Redesigning a Three-Helix Minibinder Against a Bacterial Carrier Domain

The target is a carrier domain-containing protein from Bacteria, and the sequence used here may be one domain of a longer chain. Carrier domains typically hold reaction intermediates on a flexible arm attached to a conserved serine.

Every structure described here was predicted, and the judgements of better or worse binding were computed from those predictions; nothing was measured, and whether any of these designs really binds is unknown.

Target sequence: MTLEQKIALLAETIETDSKNLILARSLDSLDEWDSLALISLIGMFSKSFGRNIPVETLKEFKTVQDIVNEMHE

Starting binder, a minibinder of 91 residues: SEDILDRIPRAVRRIRRTLRMLRRKASNPRQRERLRELKRRVDQELWAQLDQLAERSDNPEGYREALRVLYDALEDVRRLARRELEEIESQ

This is the structural model for those sequences.
Amino acid sequence: MTLEQKIALLAETIETDSKNLILARSLDSLDEWDSLALISLIGMFSKSFGRNIPVETLKEFKTVQDIVNEMHE
Amino acid sequence: SEDILDRIPRAVRRIRRTLRMLRRKASNPRQRERLRELKRRVDQELWAQLDQLAERSDNPEGYREALRVLYDALEDVRRLARRELEEIESQ
């Protein structure tokens, strides 16, 4: 999966414009980054990557890069 | 799909849609304050459910039960948000 594909999937998952998702972007600066976003990510990692990613890992994400680093099988 | 992990994202999308409609409809300070309170309650409840899920992540049976409880909480949140929207629309 390419970086562009990962960004598109993430934008769809948390319901934001992909333009908002540059790798260095702080997640705390995104209005869409909240408990609903983390819950959506649980579904995304399971469905798209077959991973039950630990919630503690999700809670420690600080930038878009942190999420992208985990988007692998 | 019937899987709980497919149902959860759908529930989140429905909640987000309802909250977006509430934001558009909240036209006075009282309604905006109620929306802020609703968002605070929703976020507090869902963070509590995420903490439960984290505590059960190494136990497949416990994790599955926590996902079901999370889904039920999402449905409760959706109903609460729908009720607030109906109240505004009745004004």
């Amino acid at each position: 999966m390419t970086l562009e594909q990962k960004i598109a999937l993430l934008a769809e998952t948390i319901e934001t414009d992909s333009k908002n998702l540059i790798l260095a972007r702080s997640l705390d600066s995104l209005d869409e980054w909240d408990s609903l976003a983390l819950i959506s990510l649980i579904g995304m990692f399971s469905k798209s990557f077959g991973r039950n990613i630990p919630v503690e890992t999700l809670k420690e994400f600080k930038t878009v890069q942190d999420i992208v680093n985990e988007m692998h099988e | 799909s019937e899987d709980i992990l497919d149902r959860i994202p759908r529930a989140v999308r429905r909640i987000r849609r309802t909250l977006r409609m509430l934001r558009r409809k909240a036209s006075n300070p009282r309604q905006r304050e109620r929306l802020r309170e609703l968002k605070r309650r929703v976020d507090q409840e869902l963070w509590a459910q995420l903490d439960q899920l984290a505590e059960r992540s190494d136990n497949p049976e416990g994790y599955r039960e926590a996902l079901r409880v999370l889904y039920d909480a999402l449905e409760d949140v959706r109903r609460l948000a729908r009720r607030e929207l109906e109240e505004i629309e009745s004004q």

The site on the target was built mainly from helices. Leu36, Leu38, Ile39, Ile42 and Val55 gave it a greasy character, while Glu12, Glu15, Asp34, Glu56 and Lys59 supplied charge around them. Ser35, Ser40 and Asn52 offered polar groups.

The starting binder met this site with three helices. From helix 1, Val12 and Ile15 lay against the target's Leu36, and Arg16 and Arg20 formed salt bridges with its Glu15. From helix 2, Leu46, Trp47, Leu50 and Leu53 covered nonpolar surface, Asp43 hydrogen-bonded to Ser35, and Asp51 paired with Lys59. From helix 3, Leu70 and Leu74 reached Ile39. Below, "the baseline" means the best design so far; each mutant was built from it and compared with it.

Mutant 1. The edit was p.Val12Phe, in helix 1. In the baseline, Val12 rested on the target's Leu36 and Ile39. When the edit was introduced, predicted binding to the target declined sharply, and the baseline was kept. Phe12 touched Thr13, Ile14, Glu15, Leu36 and Ser40 but no longer Ile39, and the binder's Arg16 lost its hydrogen bond to the backbone of Thr13. The larger ring probably crowded a space that suited valine.

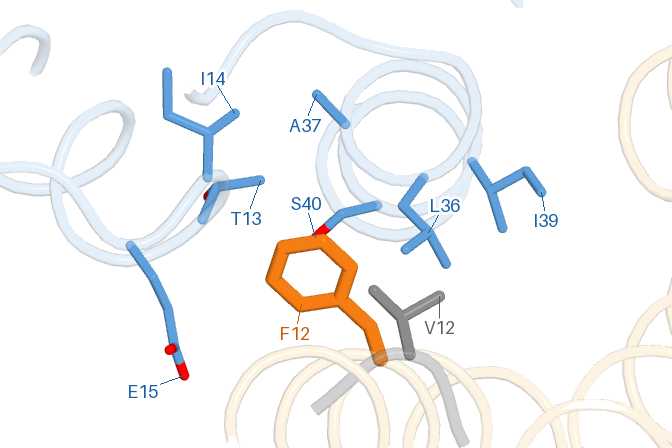
Close-up of p.Val12Phe, with the old side chain in gray, the new one in orange and target residues, including Thr13, Leu36 and Ile39, in blue. These views use one predicted model apiece and draw its polar contacts as dashes; only those that persist from model to model count as bonds in the text.

Mutant 2. The edit was p.Leu19Tyr, also in helix 1, where Leu19 only grazed the target's Leu36. With this edit adopted, the target was predicted to be held about as tightly as before, so the baseline did not change. Tyr19 made fuller contact with Leu36, but the binder's Asp43 now sat near the target's Asp34, a like charge. That repulsion may have offset the added contact.

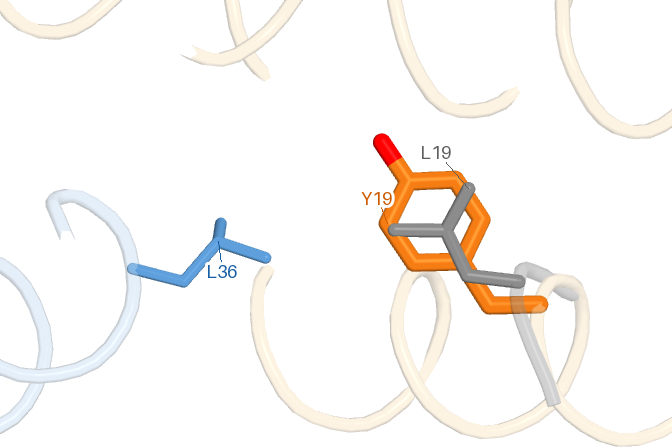
Close-up of p.Leu19Tyr beside the target's Leu36.

Mutant 3. Four edits came together: p.Val12Leu, p.Leu46Phe, p.Tyr63Ile and p.Leu70Ser. Val12 and Leu46 both lay on the target's Leu36 and Ile39, Leu70 lay on Ile39, and Tyr63 made slight contact with Ile42. Once the binder had acquired all four, the complex was predicted to be far less stable, and the baseline stood. Leu12 and Phe46 kept their nonpolar contacts and Ile63 met Asn52, but Ser70 touched nothing steadily, and Arg16 lost its salt bridge with Glu15. Replacing a greasy leucine with a small polar serine may have contributed, though the edits cannot be separated.

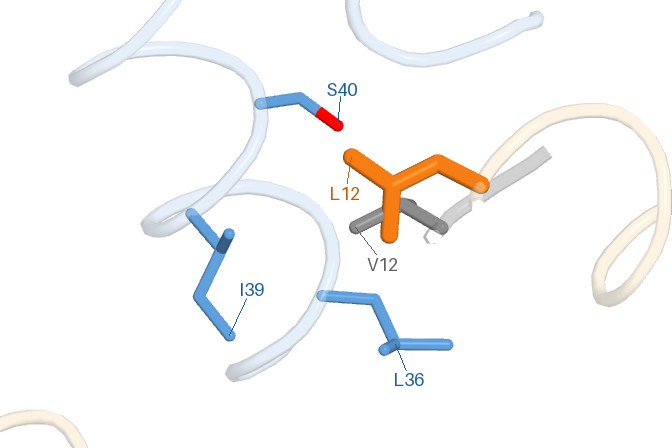
Close-up of p.Val12Leu with the target's Leu36, Ile39 and Ser40.

Mutant 4. The edits were p.Asp6Ser, p.Arg14Ala, p.Glu45Asp and p.Trp47Met. Trp47 covered the target's Ser35, Leu38 and Lys59; Asp6 was only marginally near Lys47, and Arg14 and Glu45 had no steady contact. When this set was introduced, predicted binding held steady, and the baseline was retained. Met47 touched the same three residues as tryptophan had. Methionine is also large and nonpolar, which probably let it serve in tryptophan's place.

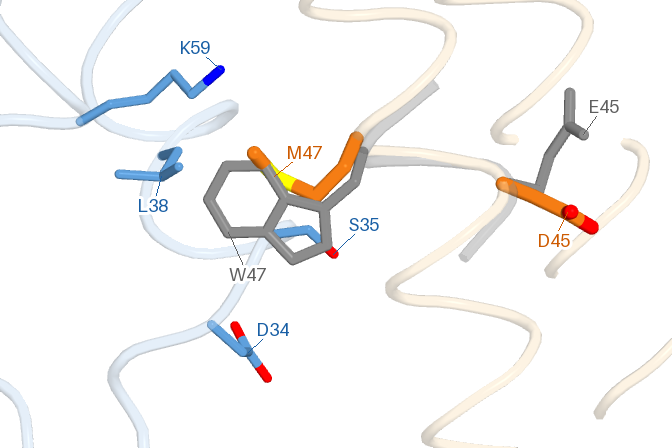
Close-up of p.Trp47Met and p.Glu45Asp, with the target's Asp34, Ser35, Leu38 and Lys59.

Mutant 5. The edit was p.Ile8Glu, near the start of helix 1, where Ile8 lightly touched the target's Ile39. With glutamate adopted, the target was predicted to be held much more weakly, and the edit was dropped. Glu8 did gain contacts, lying against Ile39 and hydrogen-bonding to both the side chain and the backbone of Ser40. Those bonds probably did not repay the cost of placing a negative charge beside a nonpolar residue.

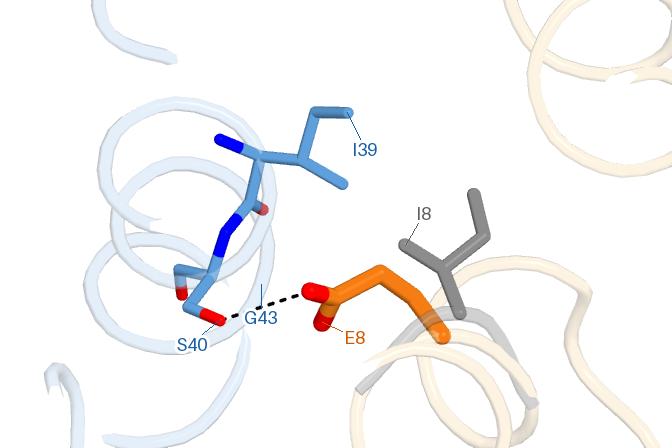
Close-up of p.Ile8Glu with the target's Ile39, Ser40 and Gly43.

Mutant 6. The edit was p.Leu46Gln, in helix 2. Leu46 lay across the target's Leu36 and Ile39. Once the binder had acquired glutamine here, the complex was predicted to be less stable, and the baseline stayed in place. Gln46 still touched Ile39 but not Leu36, and the binder's Ile15 also lost its contact with Leu36. A polar side chain was likely a poor match for this greasy patch.

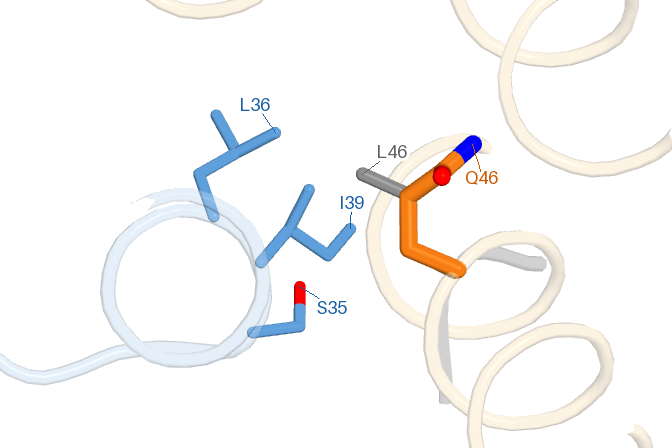
Close-up of p.Leu46Gln with the target's Ser35, Leu36 and Ile39.

Mutant 7. The edit was p.Asp6Glu, in helix 1, where Asp6 came only marginally near the target's Lys47. When the edit was introduced, predicted binding was about the same, and the baseline was unchanged. Glu6 made no steady contact with the target. The negative charge was preserved, and the position had little contact to lose, which probably explains the small effect.

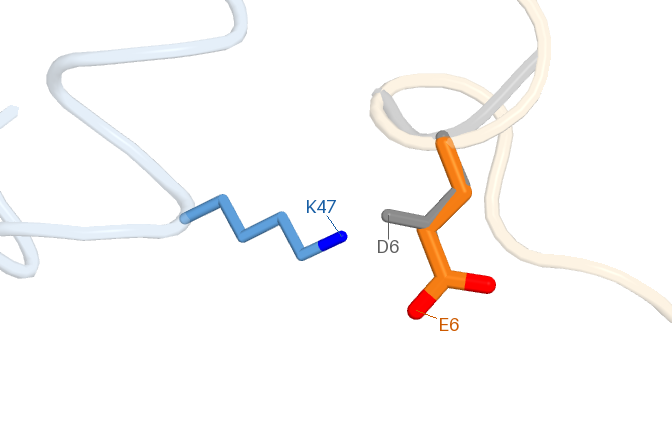
Close-up of p.Asp6Glu near the target's Lys47.

Mutant 8. The edits were p.Val12Thr, p.Arg16Leu, p.Leu19Gly and p.Leu53Gln. Arg16 was the busiest of these residues: it formed a salt bridge with the target's Glu15, hydrogen-bonded to the backbone of Thr13, and lay against Ile14 and Leu36. Val12 covered Leu36 and Ile39, Leu53 covered Val55, and Leu19 grazed Leu36. With all four edits adopted, the target was predicted to be held far more weakly, so none was carried forward. The model could not place this mutant reliably, so its new contacts cannot be read. Losing the positive charge opposite Glu15 may have been part of the cause.

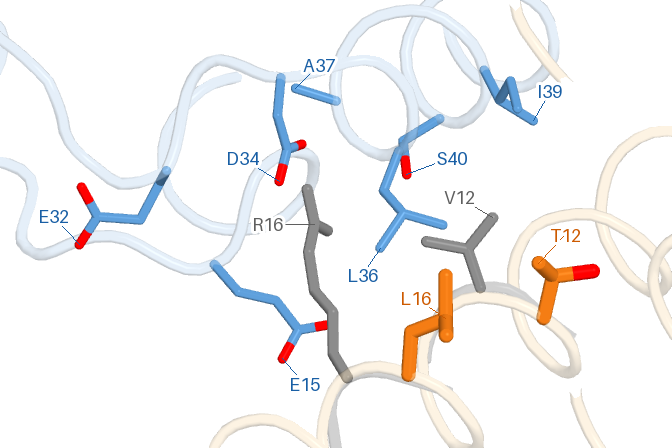
Close-up of p.Arg16Leu and p.Val12Thr, with the mutant laid onto the earlier design's pose near the target's Glu15, Leu36 and Ile39.

Mutant 9. The edits were p.Asp6Gln, p.Ile8Lys, p.Trp47Phe and p.Leu50Phe. Leu50 lay against the target's Ser35, Leu38, Ile39 and Val55, Trp47 against Ser35, Leu38 and Lys59, and Ile8 and Asp6 made slight contacts. Once the binder had acquired the set, the complex was predicted to be far less stable, and the baseline was kept. Phe50 retained its contacts and added Ile42, but Phe47 lost Lys59 and Lys8 touched nothing steadily. Placing a charged lysine near nonpolar Ile39 may have hurt, but the contacts do not assign the blame.

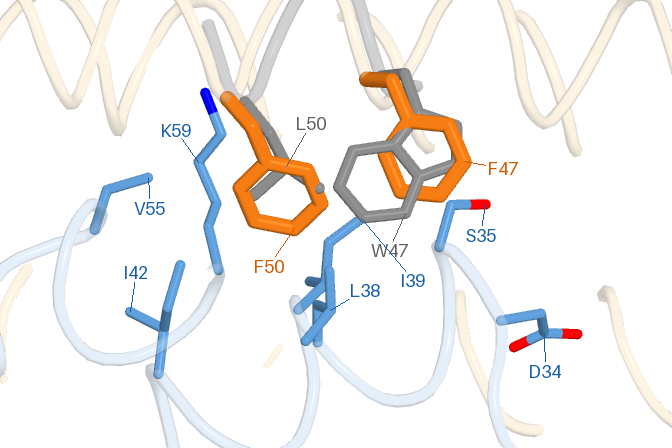
Close-up of p.Leu50Phe and p.Trp47Phe with target residues including Ser35, Leu38, Ile42, Val55 and Lys59.

Mutant 10. The edit was p.Ile15Phe, in helix 1, where Ile15 lay against the target's Leu36. When phenylalanine was introduced, predicted binding to the target improved, and this mutant became the new baseline. Phe15 touched the same leucine, while the binder's Leu74 kept only slight contact with Ile39. The larger aromatic side chain probably covered Leu36 more fully.

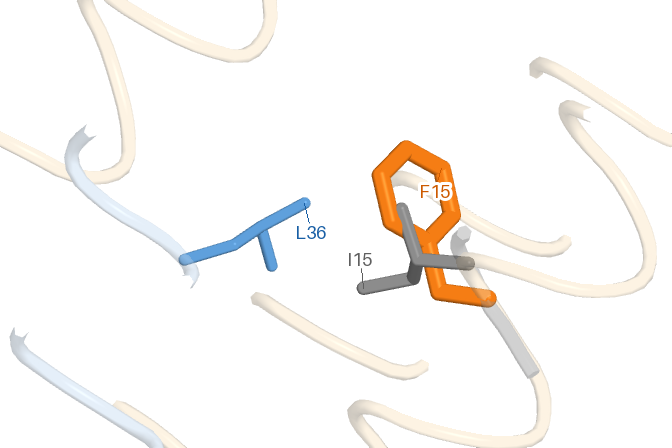
Close-up of p.Ile15Phe against the target's Leu36.

Mutant 11. From the baseline carrying Phe15, the edits were p.Arg16Lys, p.Leu50Tyr, p.Leu53Ala and p.Ala54Arg. Arg16 engaged Thr13, Ile14, Glu15 and Leu36 of the target; Leu50 covered Ser35, Leu38, Ile39 and Val55; Leu53 met Val55, and Ala54 met Val55 and Glu56. With these edits adopted, the target was predicted to be held much more weakly, and the baseline stood. Lys16 kept the salt bridge with Glu15 but lost the hydrogen bond to Thr13. Tyr50 made only faint contact, and Ala53 and Arg54 made none that was steady. The joint loss of nonpolar cover near Val55 is a likely contributor.

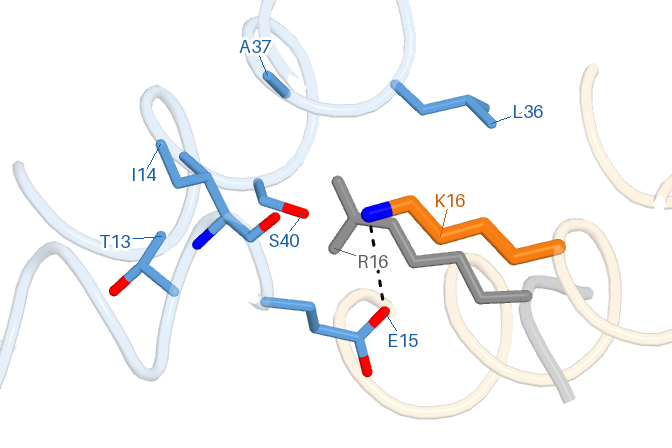
Close-up of p.Arg16Lys with target residues including Thr13, Glu15 and Leu36.

Mutant 12. The edit was p.Leu70Val, in helix 3, where Leu70 lay on the target's Ile39. Once the binder had acquired valine, the complex was predicted to be far less stable, and the edit was not kept. Val70 still touched Ile39. Valine is smaller and may have filled the space less well, but the contacts do not explain so large a drop.

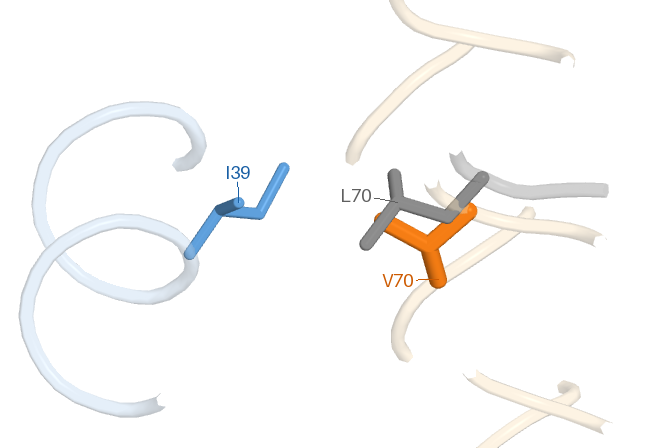
Close-up of p.Leu70Val with the target's Ile39.

Mutant 13. The edits were p.Asp6Glu, p.Pro9Asp, p.Leu53Lys and p.Leu74Ala. Leu53 lay against the target's Val55, Leu74 lightly touched Leu36 and Ile39, Pro9 brushed Gly43, and Asp6 had no steady contact. When the set was introduced, predicted binding declined sharply, and the baseline was unchanged. None of the four new side chains made steady contact, although the binder's Lys39 gained a salt bridge with Asp34. Putting a charged lysine in place of leucine near Val55 may have been costly.

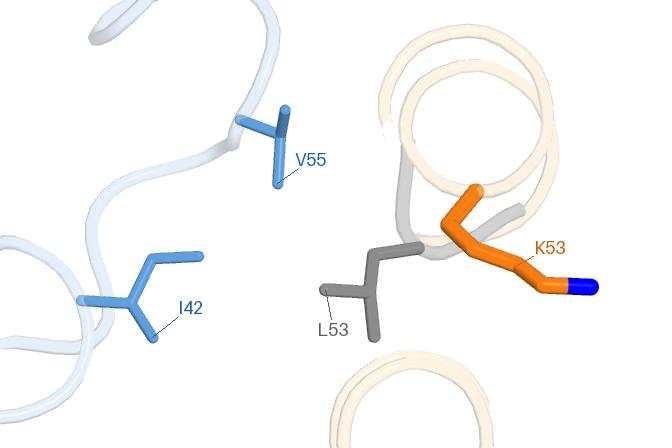
Close-up of p.Leu53Lys with the target's Ile42 and Val55.

Mutant 14. The edits were p.Arg16Phe, p.Leu46Met, p.Trp47His and p.Leu74Ile. Arg16 held its salt bridge with the target's Glu15 and its hydrogen bond to Thr13, Leu46 covered Leu36 and Ile39, Trp47 covered Ser35, Leu38 and Lys59, and Leu74 made slight contact. With these edits adopted, the target was predicted to be held more weakly, so the baseline remained. The binder shifted on the target. Phe16 met Asp34 and Leu36, Met46 and Ile74 kept nonpolar contacts, and His47 made only faint ones. Arg17 now paired with Glu15, but Arg20 no longer did. Removing the charge at position 16 probably helped unsettle the arrangement.

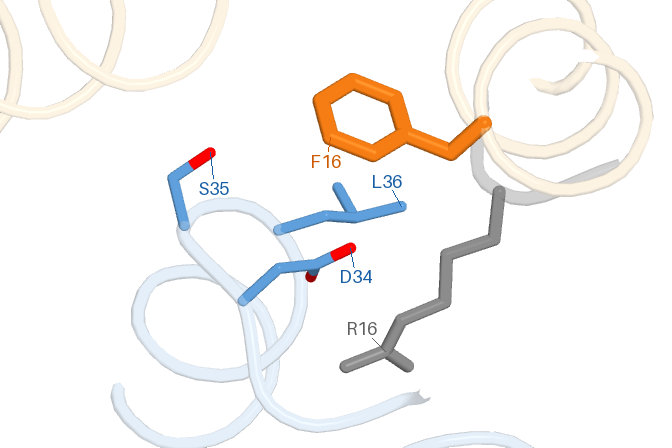
Close-up of p.Arg16Phe, with the old binder laid onto the new pose near the target's Asp34, Ser35 and Leu36.

Mutant 15. The edits were p.Pro9Asp, p.Trp47Met, p.Tyr63Arg and p.Asp72Gly. Trp47 covered the target's Ser35, Leu38 and Lys59, Tyr63 and Pro9 made slight contacts with Ile42 and Gly43, and Asp72 made none. Once the binder had acquired all four, the complex was predicted to be more stable, and the mutant became the new baseline. Met47 kept tryptophan's contacts, Arg63 hydrogen-bonded to Asn52, and the binder's Arg13 formed salt bridges with Glu12 and Glu15. These added polar and charged contacts plausibly helped, but no single edit can be credited.

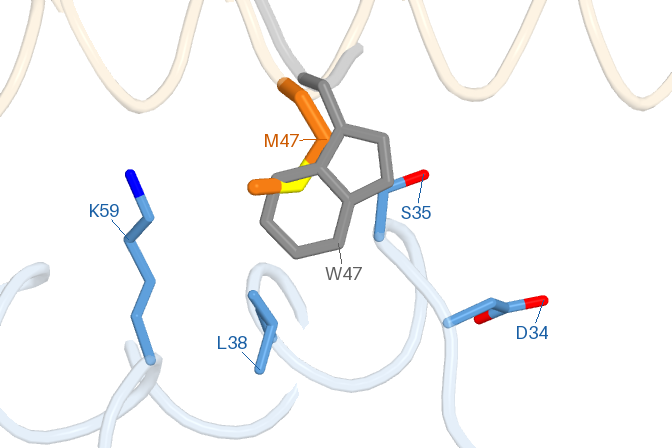
Close-up of p.Trp47Met with the target's Asp34, Ser35, Leu38 and Lys59.

Mutant 16. From this newest baseline, the edits were p.Val12Phe, p.Phe15Lys, p.Arg16Phe and p.Leu70Met. Val12 lay on the target's Leu36 and Ile39, Phe15 on Leu36, and Leu70 on Ile39; Arg16 bonded with Thr13, Glu15 and Ser40. When the set was introduced, predicted binding declined sharply, and the baseline was kept. The mutant could not be placed with confidence, so no new contacts can be described. Exchanging the aromatic ring for a charge at 15, and the charge for a ring at 16, probably mismatched both Leu36 and Glu15.

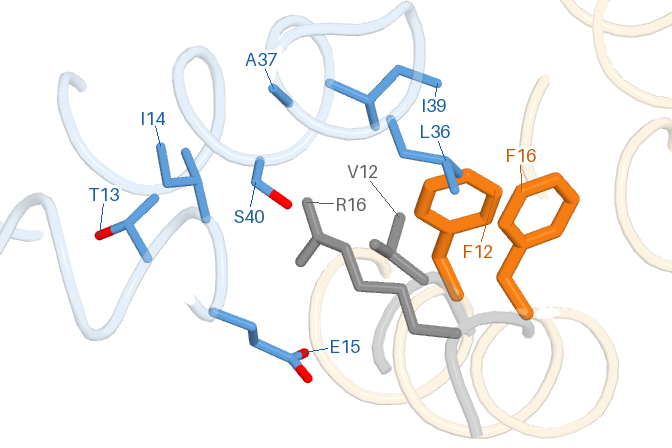
Close-up of p.Arg16Phe and p.Val12Phe, with the mutant laid onto the earlier design's pose near target residues including Glu15, Leu36 and Ile39.

The overall best design was therefore Mutant 15, which carried p.Ile15Phe together with p.Pro9Asp, p.Trp47Met, p.Tyr63Arg and p.Asp72Gly. It was predicted to bind better than the starting binder.

Final binder sequence: SEDILDRIDRAVRRFRRTLRMLRRKASNPRQRERLRELKRRVDQELMAQLDQLAERSDNPEGRREALRVLYGALEDVRRLARRELEEIESQ

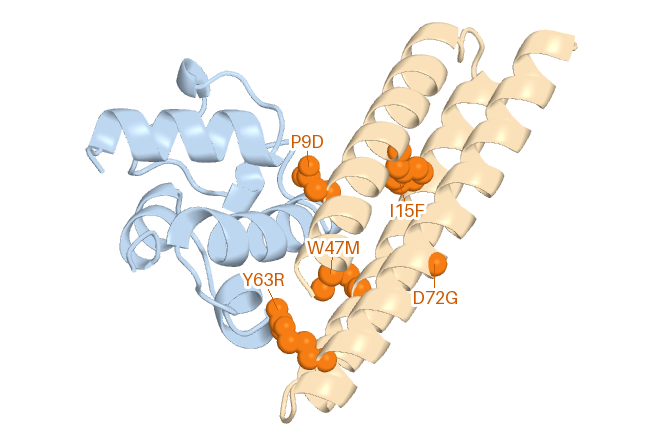
The whole final complex, with the target in pale blue, the binder in pale orange and the side chains that differ from the start shown as orange spheres.

What this target wants from a binder, as far as the predictions show, is a nonpolar core with charge placed around it. Toward the target's Leu36 and Ile39, they favored valine at binder position 12, phenylalanine at 15, and leucine at 46 and 70. Single edits support each of these choices, and the small loss from leucine to valine at 70 was already costly. At position 8, isoleucine was favored over glutamate. Near Val55, leucine at 50 and 53 looks worth keeping, although every change there came in a group. Position 47 appeared to accept methionine in place of tryptophan.

Around that core, arginine at 16 suits Glu15 and the backbone of Thr13; all its replacements fared worse, but always alongside other edits. Arginine at 63, facing Asn52, is promising but unproven on its own. Position 6 tolerated a swap of aspartate for glutamate. The predictions advise against polar or charged side chains facing Leu36, Ile39 or Val55, against a bulky ring at 12, and against counting a new contact as a gain in itself, since several mutants gained contacts and were still predicted to bind worse.